User: The target is the DUF4911 domain-containing protein from Caldilineaceae.

Target sequence: MSQGLNCRILVKQHLSDRWAEWFGGLHVQNLPTGEALLFGTVPDHAALYGVLTHMRDLDVQILSVDAIPVDLPEPHADLPAATAGR

Starting minibinder: SERAFRRALAVYREYRRQGVDSPDGLARAIIRAEYRRAARELSPEEVERNRGLIIRAGRVLFRRARRAVAQ

Predicted starting complex, target first:
């Protein structure tokens, strides 16, 4: 459970949650601007590549992919509280 | 999509047993099954918005089922 990848994948269309099984069970947030953000964890790089392959096979246009090992903070988690503005 | 693959494989085998041998016929059978499943879950408008994805998913499942039977 502490192993795997935290993933955020932005795609150029909305997706119904019925496709979750195809995309590794990632959560889907459909954005008002027409994109969808898929996010959550996958168990390893092979699972991530499987999700990306399914997106390609389904002609879902990928805009960005970010993946960070679960044992590391997400991007921006390291922003120091000490820089809180003074 | 293992559940979707298992369903598609069952459709593939059943249609072959009934005498449908053409790749196009088997693919259409799988696509129709996926379409009927989507129609149980989605409104007609949502089904239309997903039509391209449903067809492409059916083709992916057909190719996988054909590979599984060929082994």
């Amino acid at each position: 459970m502490s192993q795997g990848l935290n993933c955020r994948i932005l795609v150029k269309q909305h997706l119904s949650d019925r496709w979750a099984e195809w995309f590794g069970g990632l959560h889907v947030q459909n954005l008002p601007t027409g994109e969808a953000l898929l996010f959550g964890t996958v168990p390893d790089h092979a699972a991530l590549y499987g999700v990306l392959t399914h997106m390609r096979d389904l002609d879902v246009q990928i805009l960005s992919v970010d993946a960070i090992p679960v044992d590391l903070p997400e991007p921006h988690a390291d922003l120091p509280a000490a820089t809180a503005g003074r | 999509s293992e559940r979707a693959f298992r369903r598609a494989l069952a459709v593939y085998r059943e249609y072959r047993r009934q005498g449908v041998d053409s790749p196009d016929g088997l693919a259409r059978a799988i696509i129709r099954a996926e379409y009927r499943r989507a129609a149980r879950e989605l409104s007609p408008e949502e089904v239309e918005r997903n039509r391209g994805l449903i067809i492409r998913a059916g083709r992916v499942l057909f190719r996988r089922a054909r590979r599984a039977v060929a082994q």

Everything said here about binding, structures and outcomes alike, comes from computed predictions rather than measurements.

What does N to E at position 50, in the binder's third helix, do?

Expert: The modelled interaction gets much stronger, and this mutant becomes the reference. N50 only hydrogen-bonds to the target's W19. E50 keeps that bond, adds bonds to the side chain and backbone of the target's S16, and rests against both residues. Its longer reach and two acceptor oxygens probably suit these donors.

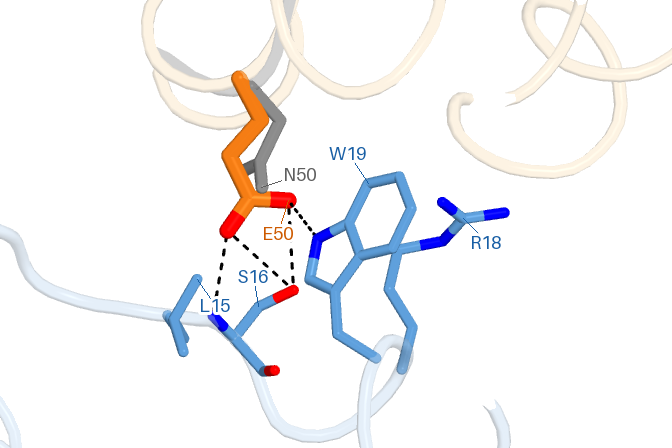
N to E at position 50 near target S16 and W19, with the old binder overlaid on the new pose (old side chain gray, new orange, target blue). In every panel, a dashed line is a polar contact in that particular model; the description keeps to bonds found in a majority of the models.

User: And E to S at position 34, in the second helix?

Expert: The modelled interface deteriorates sharply, and no reliable pose emerges. E34 only grazes the target's R18, so its contacts don't explain the loss.

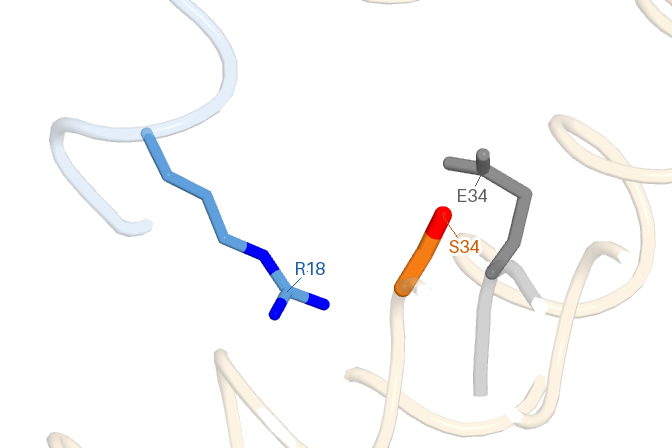
E to S at position 34, with target R18.

User: What about L to F at position 53 with R to K at position 56?

Expert: Together they make the modelled interaction much weaker. F53 extends leucine's contacts with target W19 and L58 to target L15 and V60. K56 gains a salt bridge to target D59 but loses arginine's hydrogen bond to the L58 backbone. The binder's S1 also lets go of target E21, and its E41 loses a salt bridge to target R18. Neither mutation can be blamed alone.

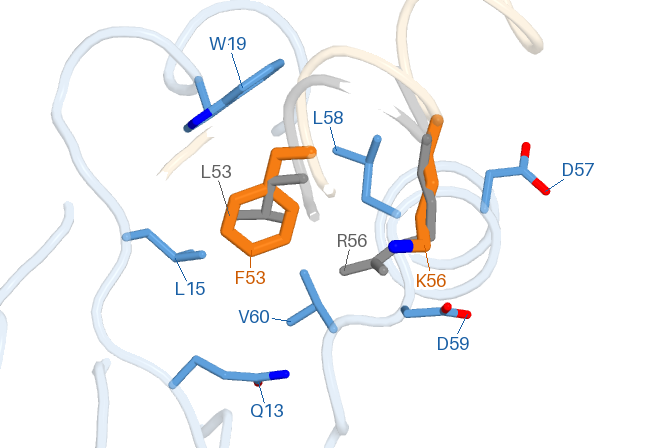
L to F at position 53 and R to K at position 56, with target L15, W19, L58 and D59.

User: How does I to V at position 54 fare with A to D at position 57?

Expert: The modelled interface deteriorates badly, leaving no dependable pose. In the reference, I54 lies against the target's W19, and A57 against both W19 and W22. Burying a charge between tryptophans is plausibly costly, though the smaller valine may contribute.

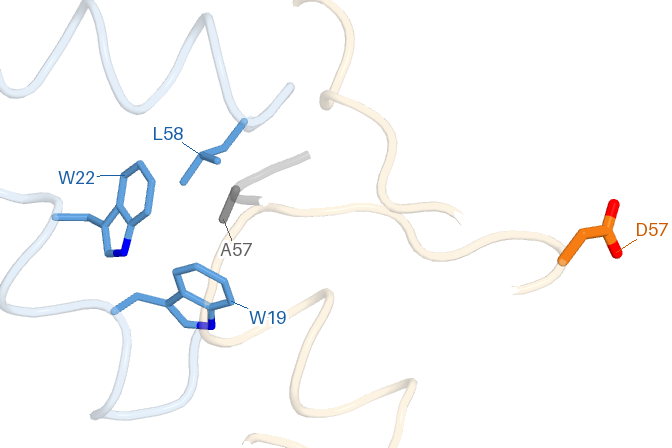
A to D at position 57, overlaid on the earlier pose, with target W19, W22 and L58.

User: What happens with L to V at position 53?

Expert: The modelled interaction is essentially unchanged, so the reference stays. Valine touches the target's W19 and L58 as leucine does, although the binder's E50 sits less snugly on W19. A smaller hydrophobic side chain appears sufficient here.

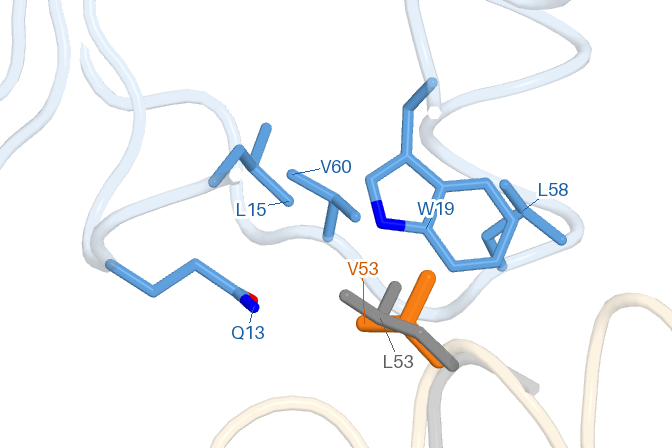
L to V at position 53, with target L15, W19 and L58.

User: And I to D at position 54?

Expert: This mutant's modelled interaction is far weaker. Hydrophobic contact with the target's W19 gives way to a salt bridge with its R18. The binder's E50 also pairs with R18, while E41 loses that partner and S1 loses target E21. The new charge pairs apparently cannot replace what is lost.

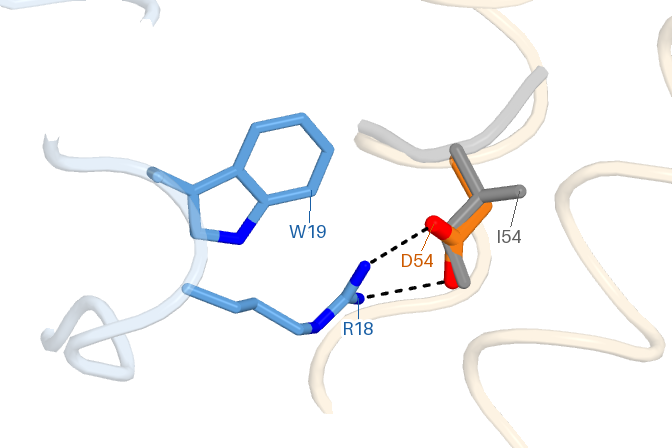
I to D at position 54, with target R18 and W19.

User: What about R to K at position 3, in the first helix?

Expert: The modelled interface holds about level, and the reference stands. Either side chain only brushes the target's E21. Elsewhere, the binder's L42 gains contact with target S16, and S1 drops a hydrogen bond to E21.

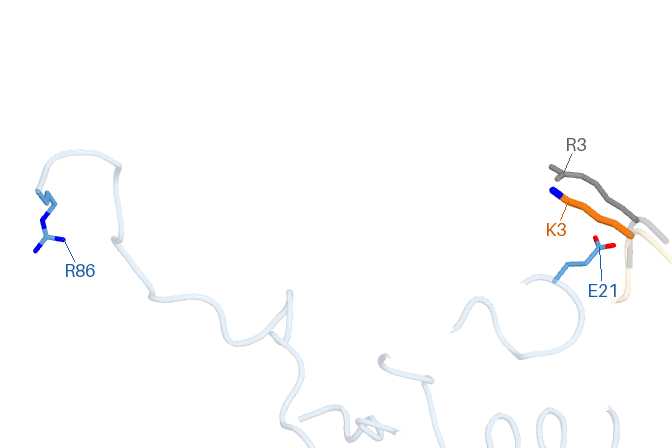
R to K at position 3, with target E21 and R86.

User: How does I to F at position 54 do?

Expert: The modelled interaction gets weaker. Phenylalanine keeps isoleucine's contact with the target's W19 and also reaches R18. The contacts show no loss, though a flat, bulky ring may fit less well than a compact branched chain.

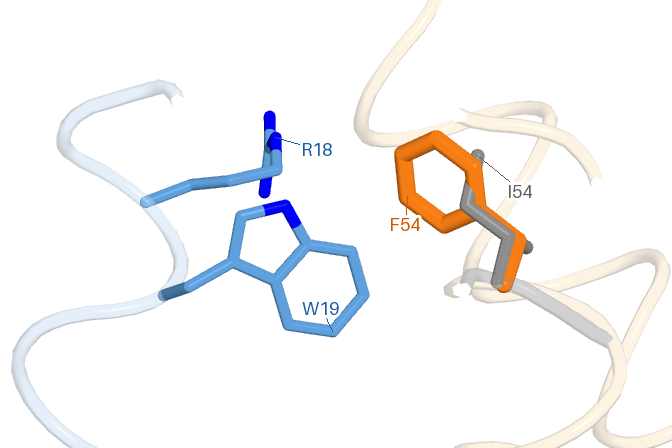
I to F at position 54, with target R18 and W19.

User: And A to G at position 4 with E to D at position 34?

Expert: There is a large deterioration in the modelled interface, with no trustworthy pose. The binder's A4 and E34 hardly meet the target's E21 and R18, respectively, so contacts explain little. Glycine and aspartate both favor helices less than the residues they replace, which may unsettle the binder.

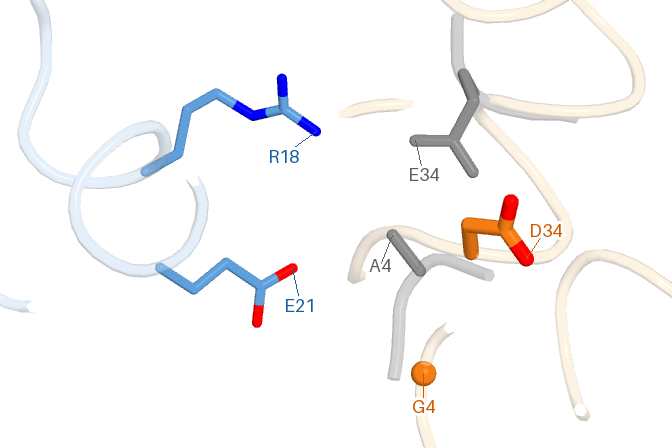
A to G at position 4 and E to D at position 34, overlaid on the earlier pose, with target R18 and E21.

User: What if R to W at position 3 accompanies I to F at position 54?

Expert: The modelled interaction weakens, as with phenylalanine alone. W3, like arginine, merely skims the target's E21. F54 again touches target R18 and W19, while the binder's L42 loses contact with R18. The tryptophan offers no evident compensation.

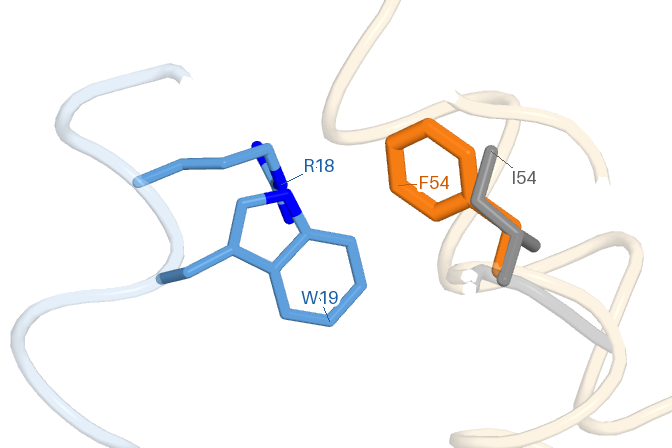
I to F at position 54 in the double mutant, with target R18 and W19.

User: What does A to L at position 57 do?

Expert: It makes the modelled interface deteriorate severely. Leucine adds target L58 to alanine's contacts with W19 and W22, but its binder neighbors suffer: L53 loses L58, I54 loses W19, and V60 loses W22. The extra bulk probably props the helix away from the target.

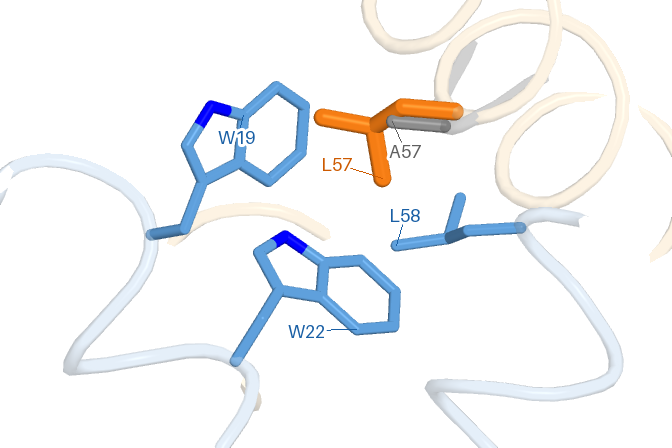
A to L at position 57, with target W19, W22 and L58.

User: And E to D at position 50?

Expert: The modelled interaction becomes weaker. Aspartate still hydrogen-bonds to the target's S16 and W19, but loses the S16 backbone bond and the close fit against both. With the charge unchanged, glutamate's length seems to matter, consistent with its advantage over asparagine.

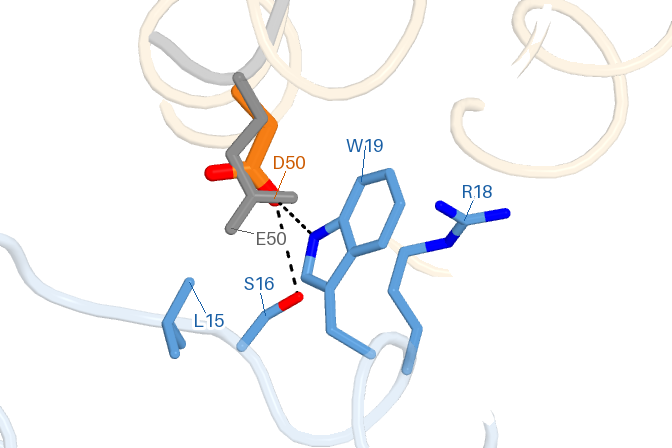
E to D at position 50, with target S16 and W19.

User: What about S to H at position 1 with E to P at position 41?

Expert: The modelled interface deteriorates greatly, and no pose is convincing. In the reference, S1 hydrogen-bonds to target E21 and touches W22, while E41 pairs with target R18. Proline removes that charge and may distort the second helix, but its effect cannot be separated from histidine's.

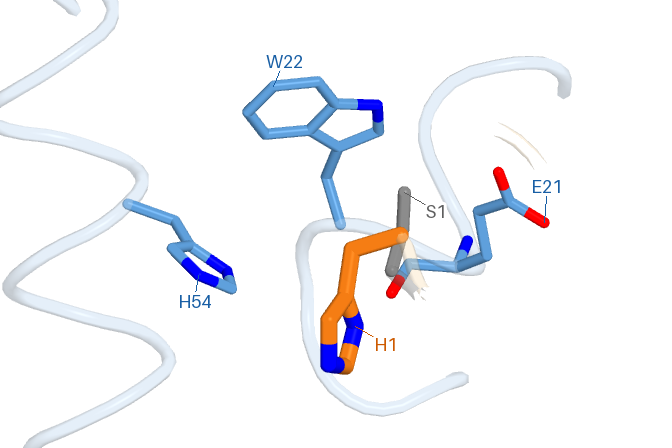
S to H at position 1, with target E21, W22 and H54.

User: How about A to Q at position 38 with V to N at position 60?

Expert: The pair leaves the modelled interaction much weaker, without a reliable pose. The binder's A38 normally sits against target R18, and its V60 against target W22 and D57. Glutamine might crowd the first site, and polar asparagine might cover the tryptophan poorly. Either could be responsible.

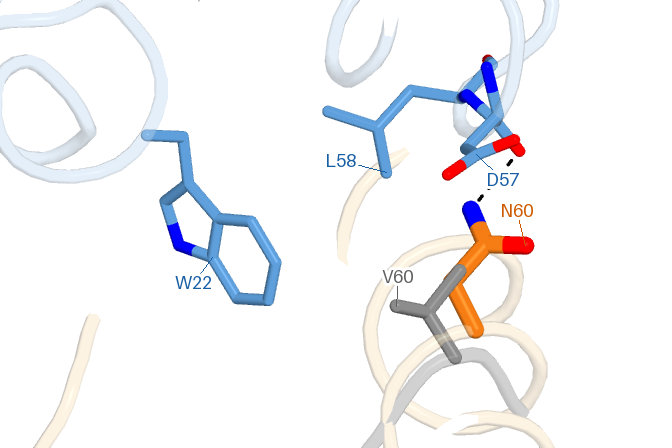
V to N at position 60, with target W22, D57 and L58.

User: And R to D at position 37 with A to V at position 57?

Expert: The modelled interface deteriorates. D37 turns a like-charge encounter with the target's R18 into a salt bridge, though the binder's R7 now approaches R18. V57 adds target L58 to the W19 and W22 contacts. Crowding at 57 would fit the leucine result, but this pair doesn't isolate it.

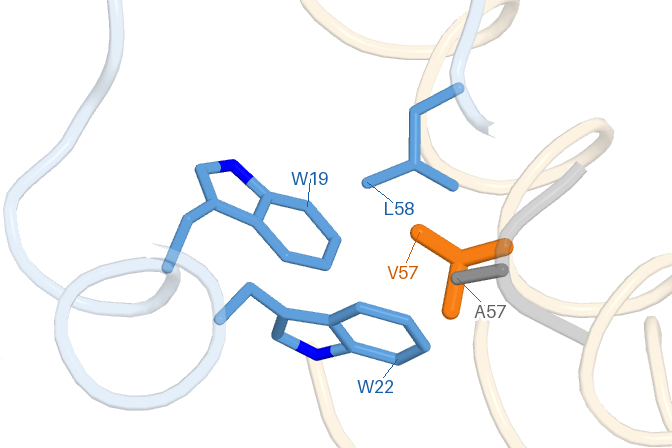
A to V at position 57, with target W19, W22 and L58.

User: What comes of S to M at position 1 with R to Q at position 37?

Expert: The modelled interaction gets stronger, and this mutant is now the reference. At the binder's tip, M1 hydrogen-bonds through its backbone to target E21, keeps serine's contacts with E21 and W22, and reaches target H54. Neutral Q37 scarcely touches target R18, removing one like-charge pairing, although the binder's R7 moves close to R18. Broader packing and relieved repulsion could both help, and their shares are unknown.

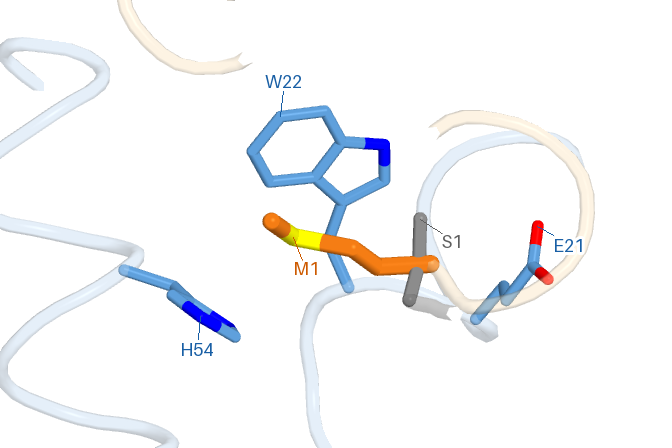
S to M at position 1, with target E21, W22 and H54.

User: What about A to Y at position 57 with V to K at position 60?

Expert: A much weaker modelled interaction results. Y57 adds target L58 to the two tryptophan contacts, and K60 keeps valine's contacts while forming a salt bridge with target D57. However, the binder's L61 loses target W22. Bulk at binder position 57 is again a suspect, though lysine may share the blame.

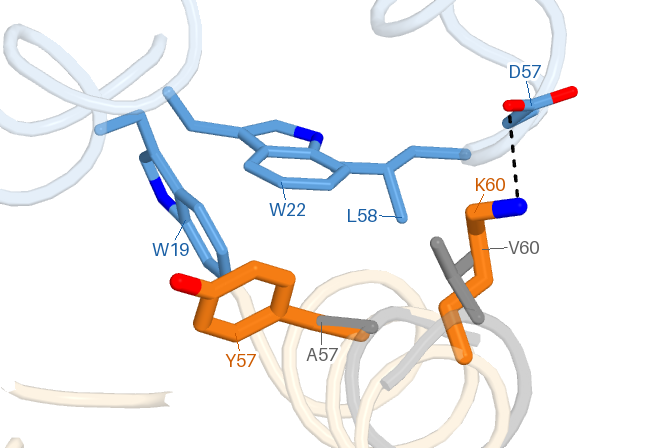
A to Y at position 57 and V to K at position 60, with target W19, W22, D57 and L58.

User: And R to V at position 64, in the third helix?

Expert: The modelled interface stays much the same, so the reference is kept. R64 only grazes the target's H54, and valine makes no lasting contact, suggesting a peripheral position. The binder's R3 gains a salt bridge with target E21, to no clear benefit.

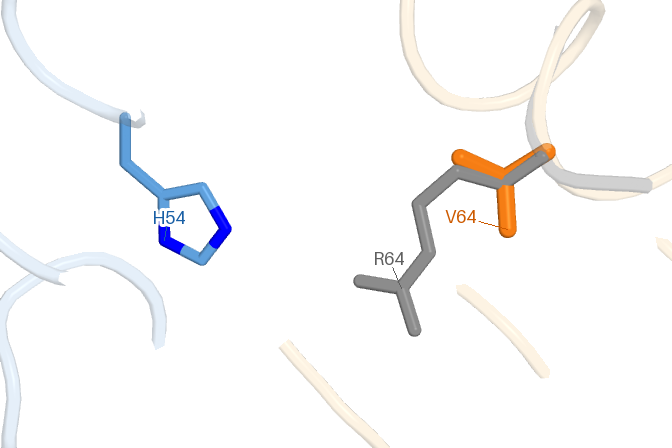
R to V at position 64, with target H54.

User: What does R to K at position 3 do in this reference?

Expert: Again the modelled interaction hardly changes, and the mutation isn't kept. R3 has a backbone hydrogen bond to the target's E21, whereas K3 only brushes it, so that bond seems dispensable.

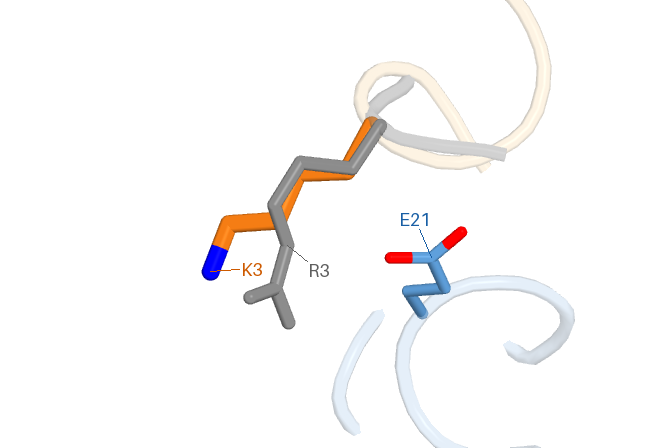
R to K at position 3, with target E21.

User: Which design is best overall, and what does this target want?

Expert: The best combines S to M at position 1, R to Q at position 37 and N to E at position 50. Its modelled interaction is much stronger than the starting design's, and its interface is confidently predicted.

Final sequence: MERAFRRALAVYREYRRQGVDSPDGLARAIIRAEYRQAARELSPEEVERERGLIIRAGRVLFRRARRAVAQ

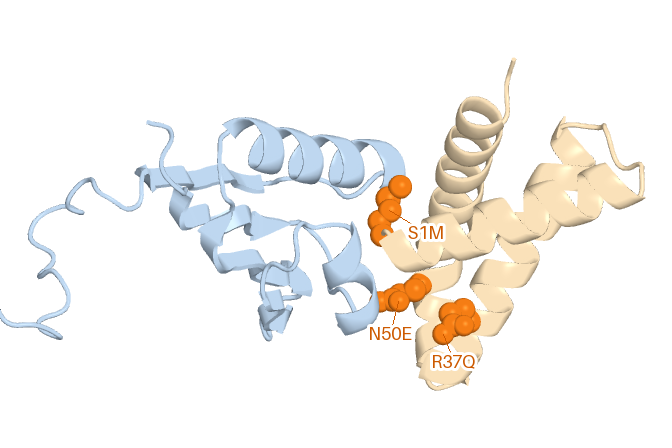
The final complex, with the target pale blue, the binder pale orange and side chains that differ from the start as orange spheres.

The predictions favor a close fit of the binder's third helix against the target's W19, W22 and L58. That means leucine or valine at binder position 53, isoleucine at 54 and a small alanine at 57, with V60 and L61 covering W22. At the edges, glutamate at 50 reaches target S16 and W19, R56 bonds to the target's L58 backbone, and E41 pairs with target R18. Methionine at 1 and neutral glutamine at 37 are favored as a pair. Position 3 accepts lysine, and 64 accepts valine.

The predictions argue against bulk at 57, aspartate or phenylalanine at 54, a shorter side chain at 50, and replacing E34 despite its slight contact. Extra contacts or salt bridges that come at the expense of existing ones tend to accompany a weaker modelled interaction.